Tuning a minibinder against endoribonuclease YbeY

The target is endoribonuclease YbeY from Nitrospinota: MPVLVKNDQSVHKIDIRWIKKEARRVLSALDLENEELSILLTDDARIHELNLQYRDKDQATDVLSFPQDEDAVNETGDRLLGDVVLSVETADRQAHDHHLSLQEELILLLIHGILHLMGYDHETSRKDASFMKSKTQEIFGHIFPGRQPSGTSNF

The starting binder is: MLERIAELVIEVYADPSGNILLSREEAEEIRELLRSYGFDAKRAGDQVFSLLRRKGYFVLYERN

Computed backbone of the complex, before any changes:
Amino acid sequence: MPVLVKNDQSVHKIDIRWIKKEARRVLSALDLENEELSILLTDDARIHELNLQYRDKDQATDVLSFPQDEDAVNETGDRLLGDVVLSVETADRQAHDHHLSLQEELILLLIHGILHLMGYDHETSRKDASFMKSKTQEIFGHIFPGRQPSGTSNF
Amino acid sequence: MLERIAELVIEVYADPSGNILLSREEAEEIRELLRSYGFDAKRAGDQVFSLLRRKGYFVLYERN
């Protein structure tokens, strides 16, 4: 079972089975279908706490990614890809600006988070930021044909 | 044995929401416990944390 989702918020109704299904499709599109992914769906307060505790940034954010060591494996020998944390509250606000449903926005952020787990984490490089945006949009369009974020999206 | 260690980690470190958010020191306490039982701490630790995730807990610790 490669995708583990914990829902830590109750304000927004989220179809967890659908999230797991789409996450597996994202992983398959990236040739990661045999790796374990852990997803936390939470709120601004919790993601703020995690950002401060583990990244020394005293602010909320939309997504955080925590990669595992290259050799980390679970009991059955599957590689541990890492953890992606999503603020459902921030995603809800961003979905409006991107003209997406909340669940589509969560997948958009998840794609971005998974790319960070893969090592595409070059915040200060314009070339890498452009690659991240392009790759995120490519995978998103594969999962949801005919859809793309618009407006003020950073992806 | 790793199941029993996973249950101990839940009892000691899990918050009321089911999140196990470890400081560097807490993660090292778990590794020291595993070493005391003769395990390779890194490999066994990864397996314990994976067991916790399968039990429905979110587990995070300093990795870099």

All structures and outcomes here are computed, and none has been measured in an experiment.

1. Q: What does Gln47→Asn do in the binder's third helix? A: Predicted binding is about the same. The shorter amide still rests against the target's Glu75 and adds a hydrogen bond to its backbone, while binder Asn19 loses one to target Lys6. The starting sequence remains the working design.

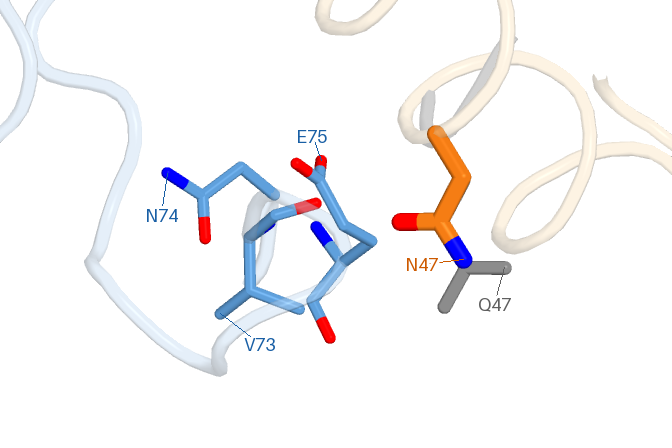
Gln47→Asn beside target Val73, Asn74 and Glu75, with the old side chain in gray, the new one in orange and target residues in blue. Only one of the repeated predictions is pictured each time, with dashes for its possible hydrogen bonds; a bond that most other predictions lack is treated as absent in the text.

2. Q: How does Asn19→Tyr fare on the binder's first strand? A: It makes no predicted difference and is not kept. Asparagine hydrogen-bonds to target Lys6 and Asp8. Tyrosine retains the Asp8 bond and lies against both residues, plus Leu40 and Arg46. Binder Asp15 loses its salt bridge to that arginine, so the changes may offset each other.

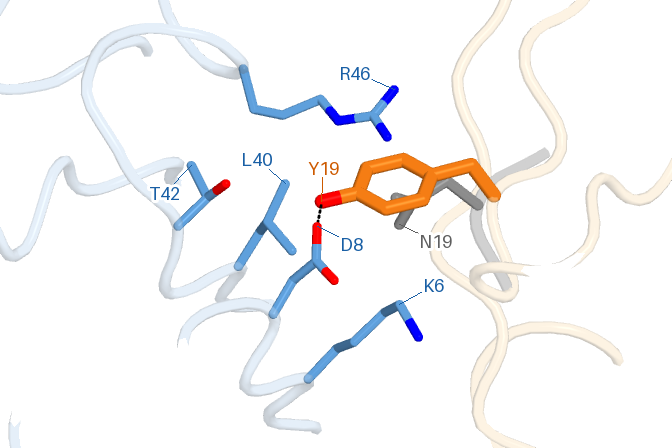
Asn19→Tyr among target Lys6, Asp8, Leu40 and Arg46.

3. Q: What about Leu51→Phe/Arg53→His/Tyr57→His? A: This variant is predicted to bind worse. In the third helix, His53 replaces arginine's salt bridge to target Asp83 with hydrogen bonds to Asp83 and Ser38, and Phe51 largely lets go of target Glu75. Loop position 57 only grazes the target either way. The lost charge pair may matter, but no substitution is tested alone.

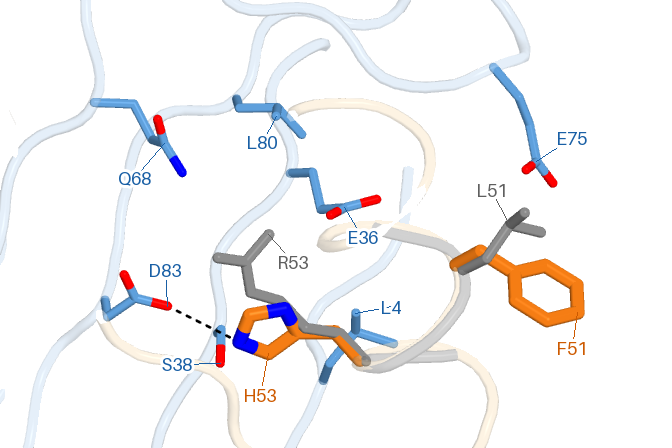
Arg53→His and Leu51→Phe near target Ser38, Glu75 and Asp83.

4. Q: How does Asn19→Glu/Gly56→Gln/Asn64→Tyr compare? A: It is computed to be unfavorable. Glu19 forms a salt bridge with target Arg46 but brings a negative charge close to target Asp8, where asparagine made a hydrogen bond. Repulsion is a plausible cause, though unproven, as the two loop substitutions make little or no contact.

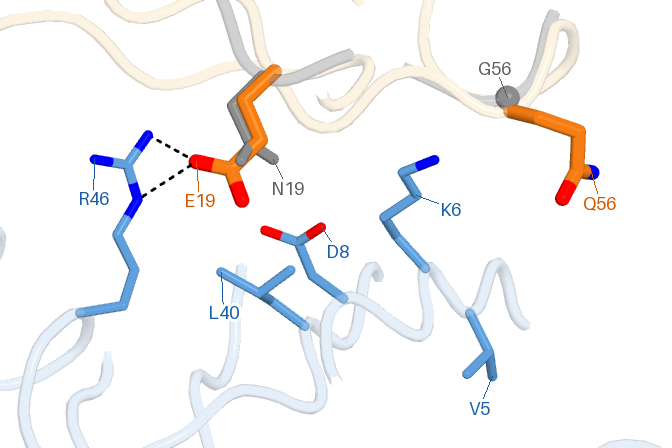
Asn19→Glu and Gly56→Gln near target Lys6, Asp8 and Arg46.

5. Q: What follows from Ser17→Asp/Ser50→Phe/Phe58→Leu? A: A large predicted loss. Loop residue Asp17 keeps the backbone bond to target Lys6 and pairs with target Arg46. In the third helix, Phe50 exchanges serine's hydrogen bond to target Glu36 for packing. On the second strand, Leu58 holds target Leu40 but misses Asp83 and Val85, which phenylalanine covered. More bulk at 50 and less at 58 could both contribute.

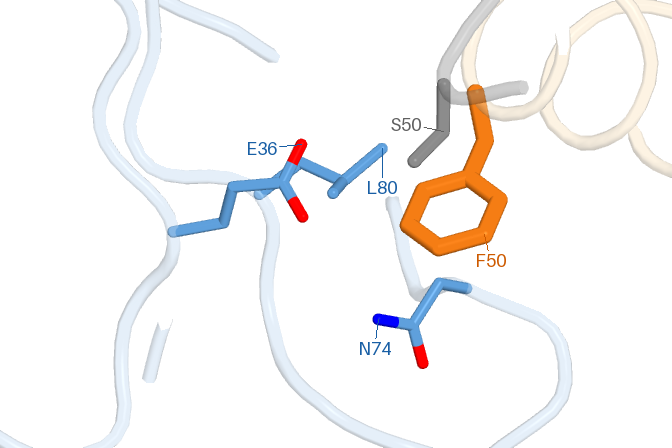
Ser50→Phe beside target Glu36, Asn74 and Leu80.

6. Q: And Ser50→His by itself? A: The variant is predicted to bind far worse. Histidine still touches target Asn74, but the hydrogen bond to target Glu36 goes. Binder Asp46 and Gln47 also stop packing against target Ala72 and Glu75. The ring may be too large for this spot between helix and target loop.

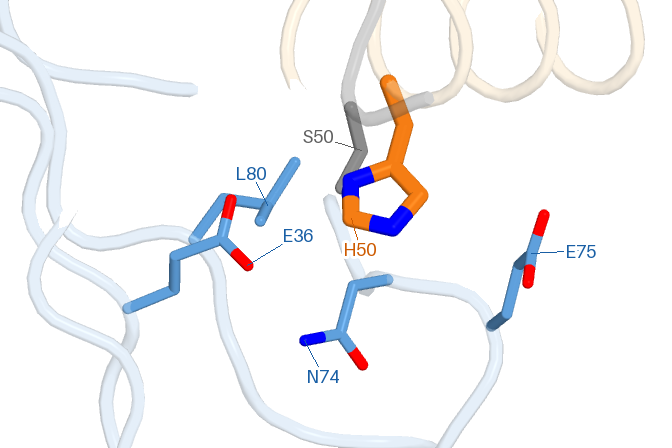
Ser50→His near target Glu36, Asn74, Glu75 and Leu80.

7. Q: What happens one residue along, with Leu51→Tyr? A: The prediction is essentially unchanged, and leucine stays. Leucine leans on target Glu75, whereas tyrosine finds no stable partner. Binder Asp46 and Gln47 lose the same packing as in the previous variant, so those lapses alone probably do not explain the histidine result.

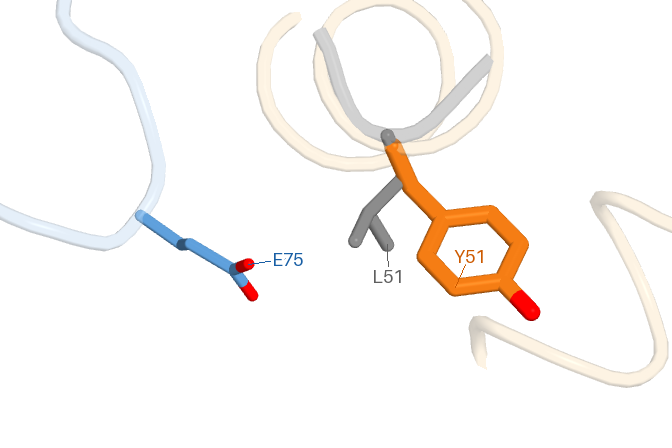
Leu51→Tyr next to target Glu75.

8. Q: How does Asn19→Leu fare? A: It is predicted to bind better and becomes the working design. Leucine gives up asparagine's hydrogen bonds and nestles against target Lys6, Asp8, Leu40 and Arg46. Binder Gly56 gains a backbone bond to Lys6, and binder Phe58 and Arg53 gain packing on target Lys6 and Leu4, respectively. Lysine and arginine have long hydrocarbon stems that can, with Leu40, cradle a nonpolar group. Tyrosine reached the same residues without a gain, so leucine's compact shape may matter too.

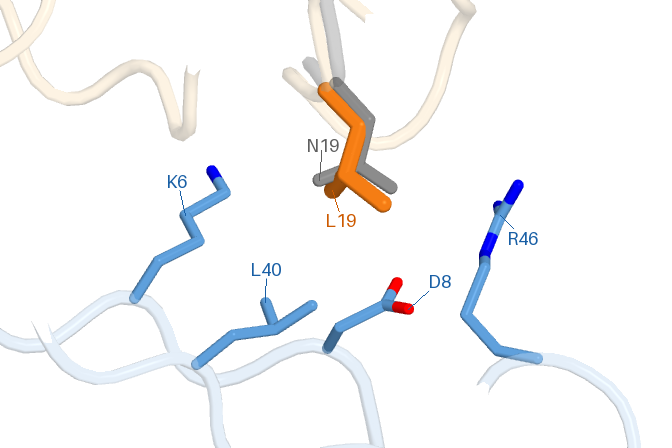
Asn19→Leu among target Lys6, Asp8, Leu40 and Arg46.

9. Q: What comes of Ser23→Thr/Lys42→Thr/Ser50→Tyr? A: The predicted loss is large, and the variant has no reliably modelled binding position, so its contacts cannot be read. Ser23 had no lasting contact. Threonine cannot reproduce Lys42's salt bridges to target Asp69 and Asp71, and tyrosine puts another ring at 50. Either could be responsible.

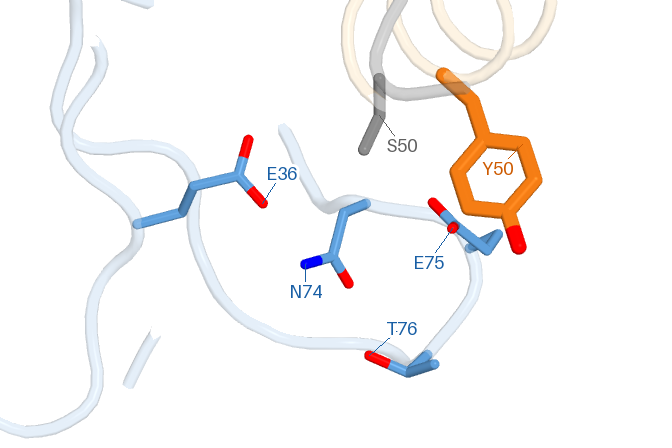
Ser50→Tyr near target Glu36, Asn74 and Glu75, with the variant overlaid on the earlier design's pose.

10. Q: What does a positive charge do, with Ser50→Lys? A: It is computed to be unfavorable. In the working design, serine hydrogen-bonds to target Glu75. Lysine lies against target Asn74 and Glu75 without forming a salt bridge, and binder Arg54 loses its own bridge to Glu75. Size seems to count for more here than complementary charge.

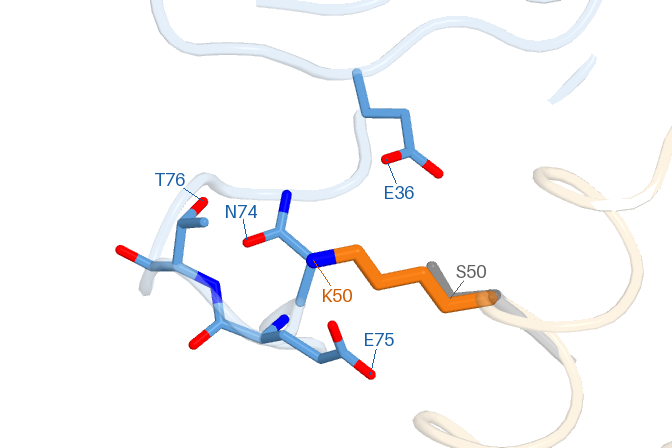
Ser50→Lys near target Glu36, Asn74 and Glu75.

11. Q: How about Glu26→Gln/Arg31→Leu/Asp46→His? A: Predicted binding holds level, and the variant is set aside. Positions 26 and 31, in the second helix, make no regular contact with the target. His46 packs against target Ala72 and Leu80, where aspartate only brushed the loop, but this brings no evident benefit.

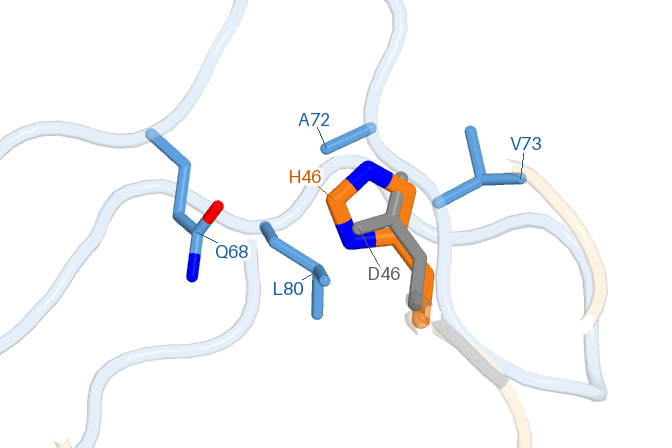
Asp46→His near target Ala72, Val73 and Leu80.

12. Q: What is the effect of Ala27→Val/Asp46→Ile/Ser50→Ala? A: A predicted gain, and all three join the working design. Position 27, in the second helix, stays clear of the target. Ile46 settles against target Ala72 and removes a negative charge near an acidic loop. Ala50 drops serine's hydrogen bond but still touches target Asn74. Small at 50 and nonpolar at 46 is a reasonable reading, although the credit cannot be divided.

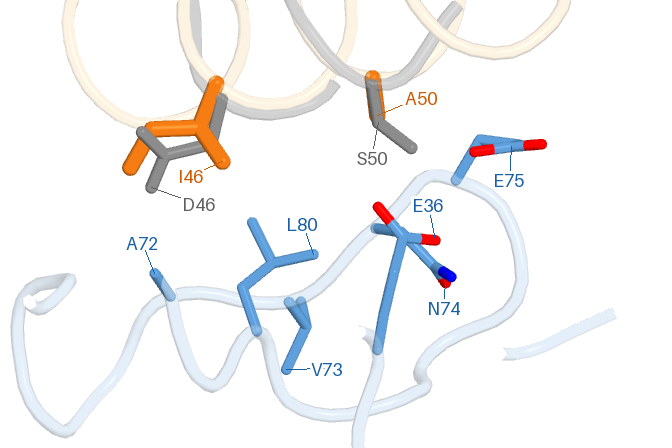
Ser50→Ala and Asp46→Ile along target Ala72, Val73, Asn74 and Glu75.

13. Q: What do the loop substitutions Asp15→Asn/Ser23→Asn/Arg63→Lys do? A: They are computed to be neutral and are not adopted. Asn15 loses the salt bridge to target Arg46, and position 23 still only skims target Gln53. Lys63 trades arginine's links to target Gln68 and Asp83 for a hydrogen bond to the backbone of target Pro67. Neither lost salt bridge appears essential.

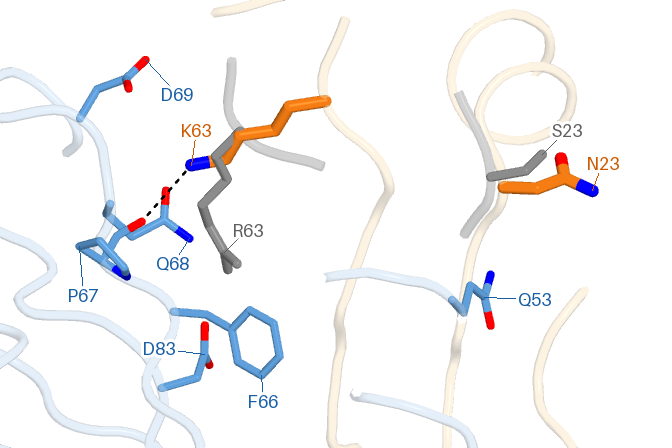
Arg63→Lys and Ser23→Asn near target Gln53, Pro67, Gln68 and Asp83.

14. Q: And Asp15→Leu/Val59→Ile/Glu62→Ala? A: The variant is predicted to bind about as well, so the working design stands. The bridge to target Arg46 goes again, loop residue Ala62 gives up most of glutamate's contact with target Tyr54, and strand position 59 remains marginal. Binder Arg53 also loses its bridge to target Asp83, which cautions against blaming that bridge alone in variant 3.

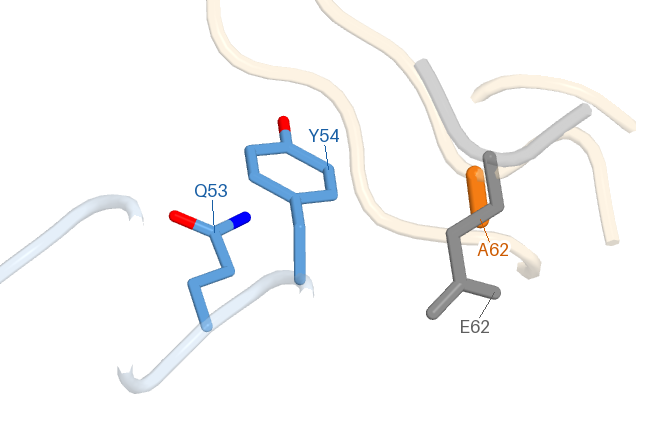
Glu62→Ala beside target Gln53 and Tyr54.

15. Q: Does Leu8→Ile matter in the first helix? A: No change in binding is predicted, and leucine is retained. Neither isomer makes sustained contact with the target, which fits the result.

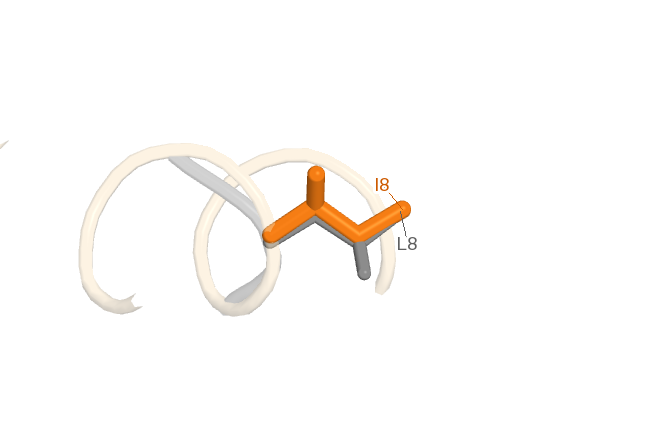
Leu8→Ile, with no target residue near enough to draw.

16. Q: How does Leu19→Ser/Leu22→Phe/Leu60→Phe fare on the two strands? A: It is computed to be strongly unfavorable. Serine gives up leucine's packing on target Lys6, Asp8, Leu40 and Arg46. Both phenylalanines preserve the backbone bonds to target Tyr54. Phe60 reaches target Leu40 and Val85, but both it and binder Phe58 lose target Asp83. Emptying the site at 19 probably hurts, and crowding at 60 may add to it.

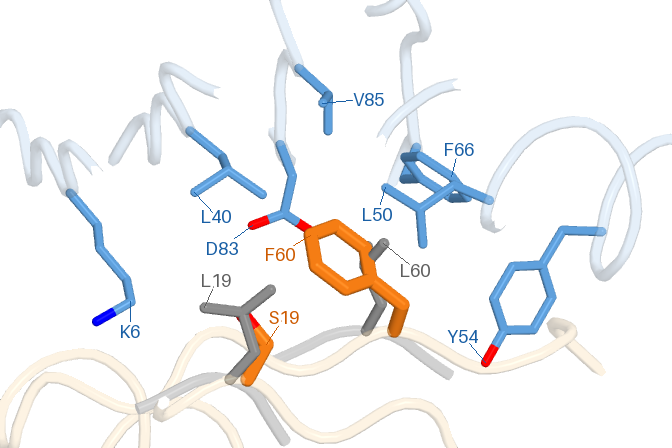
Leu60→Phe and Leu19→Ser near target Lys6, Leu40, Tyr54, Phe66 and Val85.

17. Q: What about Leu51→Ile? A: The prediction hardly moves, and the substitution is not kept. Isoleucine makes only glancing contact with target Glu75, where leucine packed. As with tyrosine, losing this contact seems to cost little.

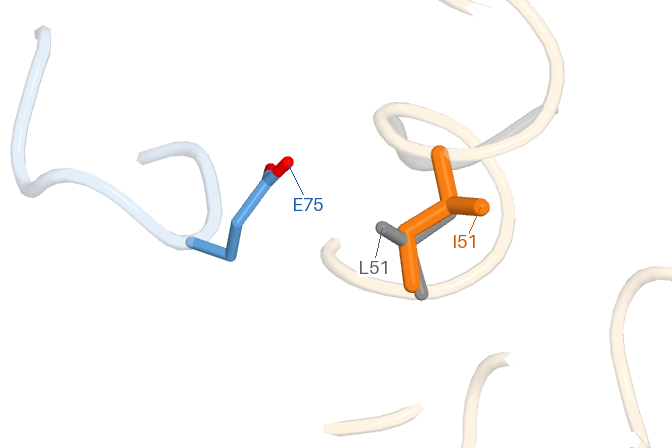
Leu51→Ile next to target Glu75.

18. Q: What results from Leu22→Ile/Ile46→Trp/Tyr61→Gln? A: Much worse predicted binding. Ile22 loses the backbone bond to target Tyr54, and Gln61 loses tyrosine's hydrogen bond to target Gln68. Trp46 extends beyond target Ala72 to Asp69 and Asp71, while binder Arg63 parts from target Gln68 and Asp83. The large ring may disturb that loop, but the strand change is also a candidate.

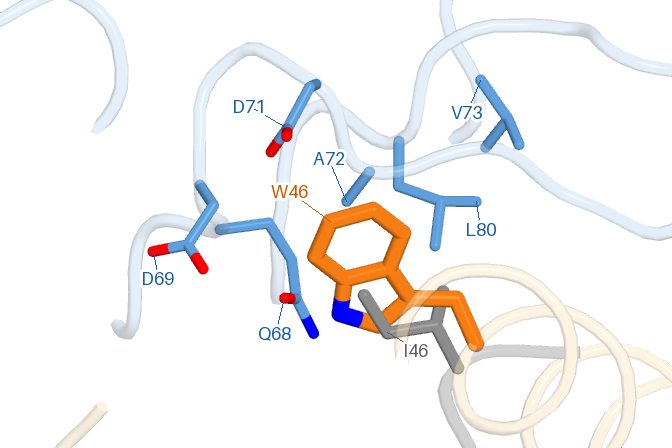
Ile46→Trp near target Gln68, Asp69, Asp71 and Ala72.

19. Q: How does Ala50→His/Arg54→Leu/Arg63→Tyr compare? A: It shows a large predicted loss. His50 adds a hydrogen bond to target Glu36, but Leu54 forfeits arginine's salt bridges to target Glu36 and Glu75. Tyr63 rests on target Asp69 instead of engaging Gln68 and Asp83. Histidine at 50 was already costly alone, so the arginines' share is uncertain.

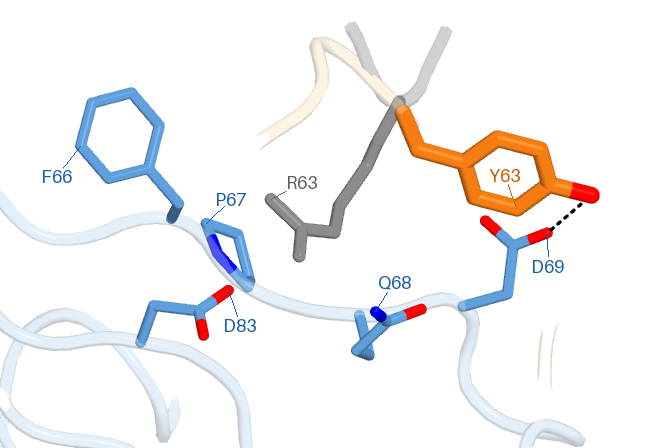
Arg63→Tyr near target Pro67, Gln68, Asp69 and Asp83.

The best design overall is variant 12, which carries Asn19→Leu/Ala27→Val/Asp46→Ile/Ser50→Ala and is predicted to bind better than the start, with a confidently modelled interface: MLERIAELVIEVYADPSGLILLSREEVEEIRELLRSYGFDAKRAGIQVFALLRRKGYFVLYERN

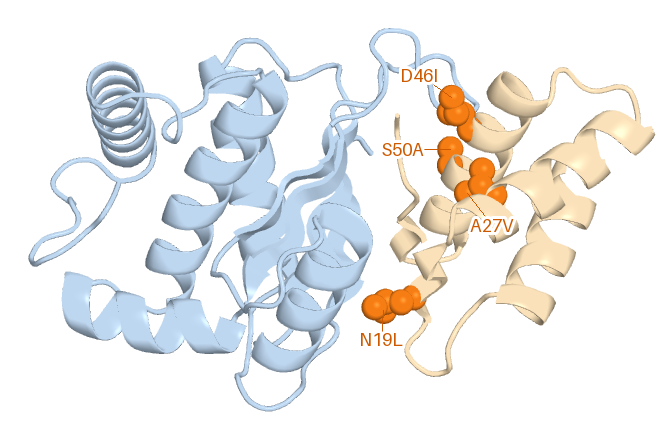
The final complex, with the target in pale blue, the binder in pale orange and side chains that differ from the start as orange spheres.

The predictions favor a binder with nonpolar strands and a close-fitting helix. The clearest preferences are a medium-sized hydrophobic residue at binder position 19, against target Lys6, Asp8, Leu40 and Arg46, and a very small one at 50, against target Asn74. Leucine and alanine fill these roles. Every variant with a larger residue at 50 is predicted to bind worse, as are the combinations placing glutamate or serine at 19.

The remaining evidence comes mostly from combined substitutions. It favors keeping binder Phe58 over target Leu40 and Val85, Leu60 against target Leu50, Tyr54 and Phe66, and the backbone bonds from binder 22 and 60 to that tyrosine. Position 46 accommodates isoleucine, while tryptophan is suspect. Binder Lys42 and Arg54 supply positive charge for target Asp69, Glu36 and Glu75, and are best retained. Binder positions 15 and 51 look more forgiving, and extra contacts alone are no guarantee of a predicted gain.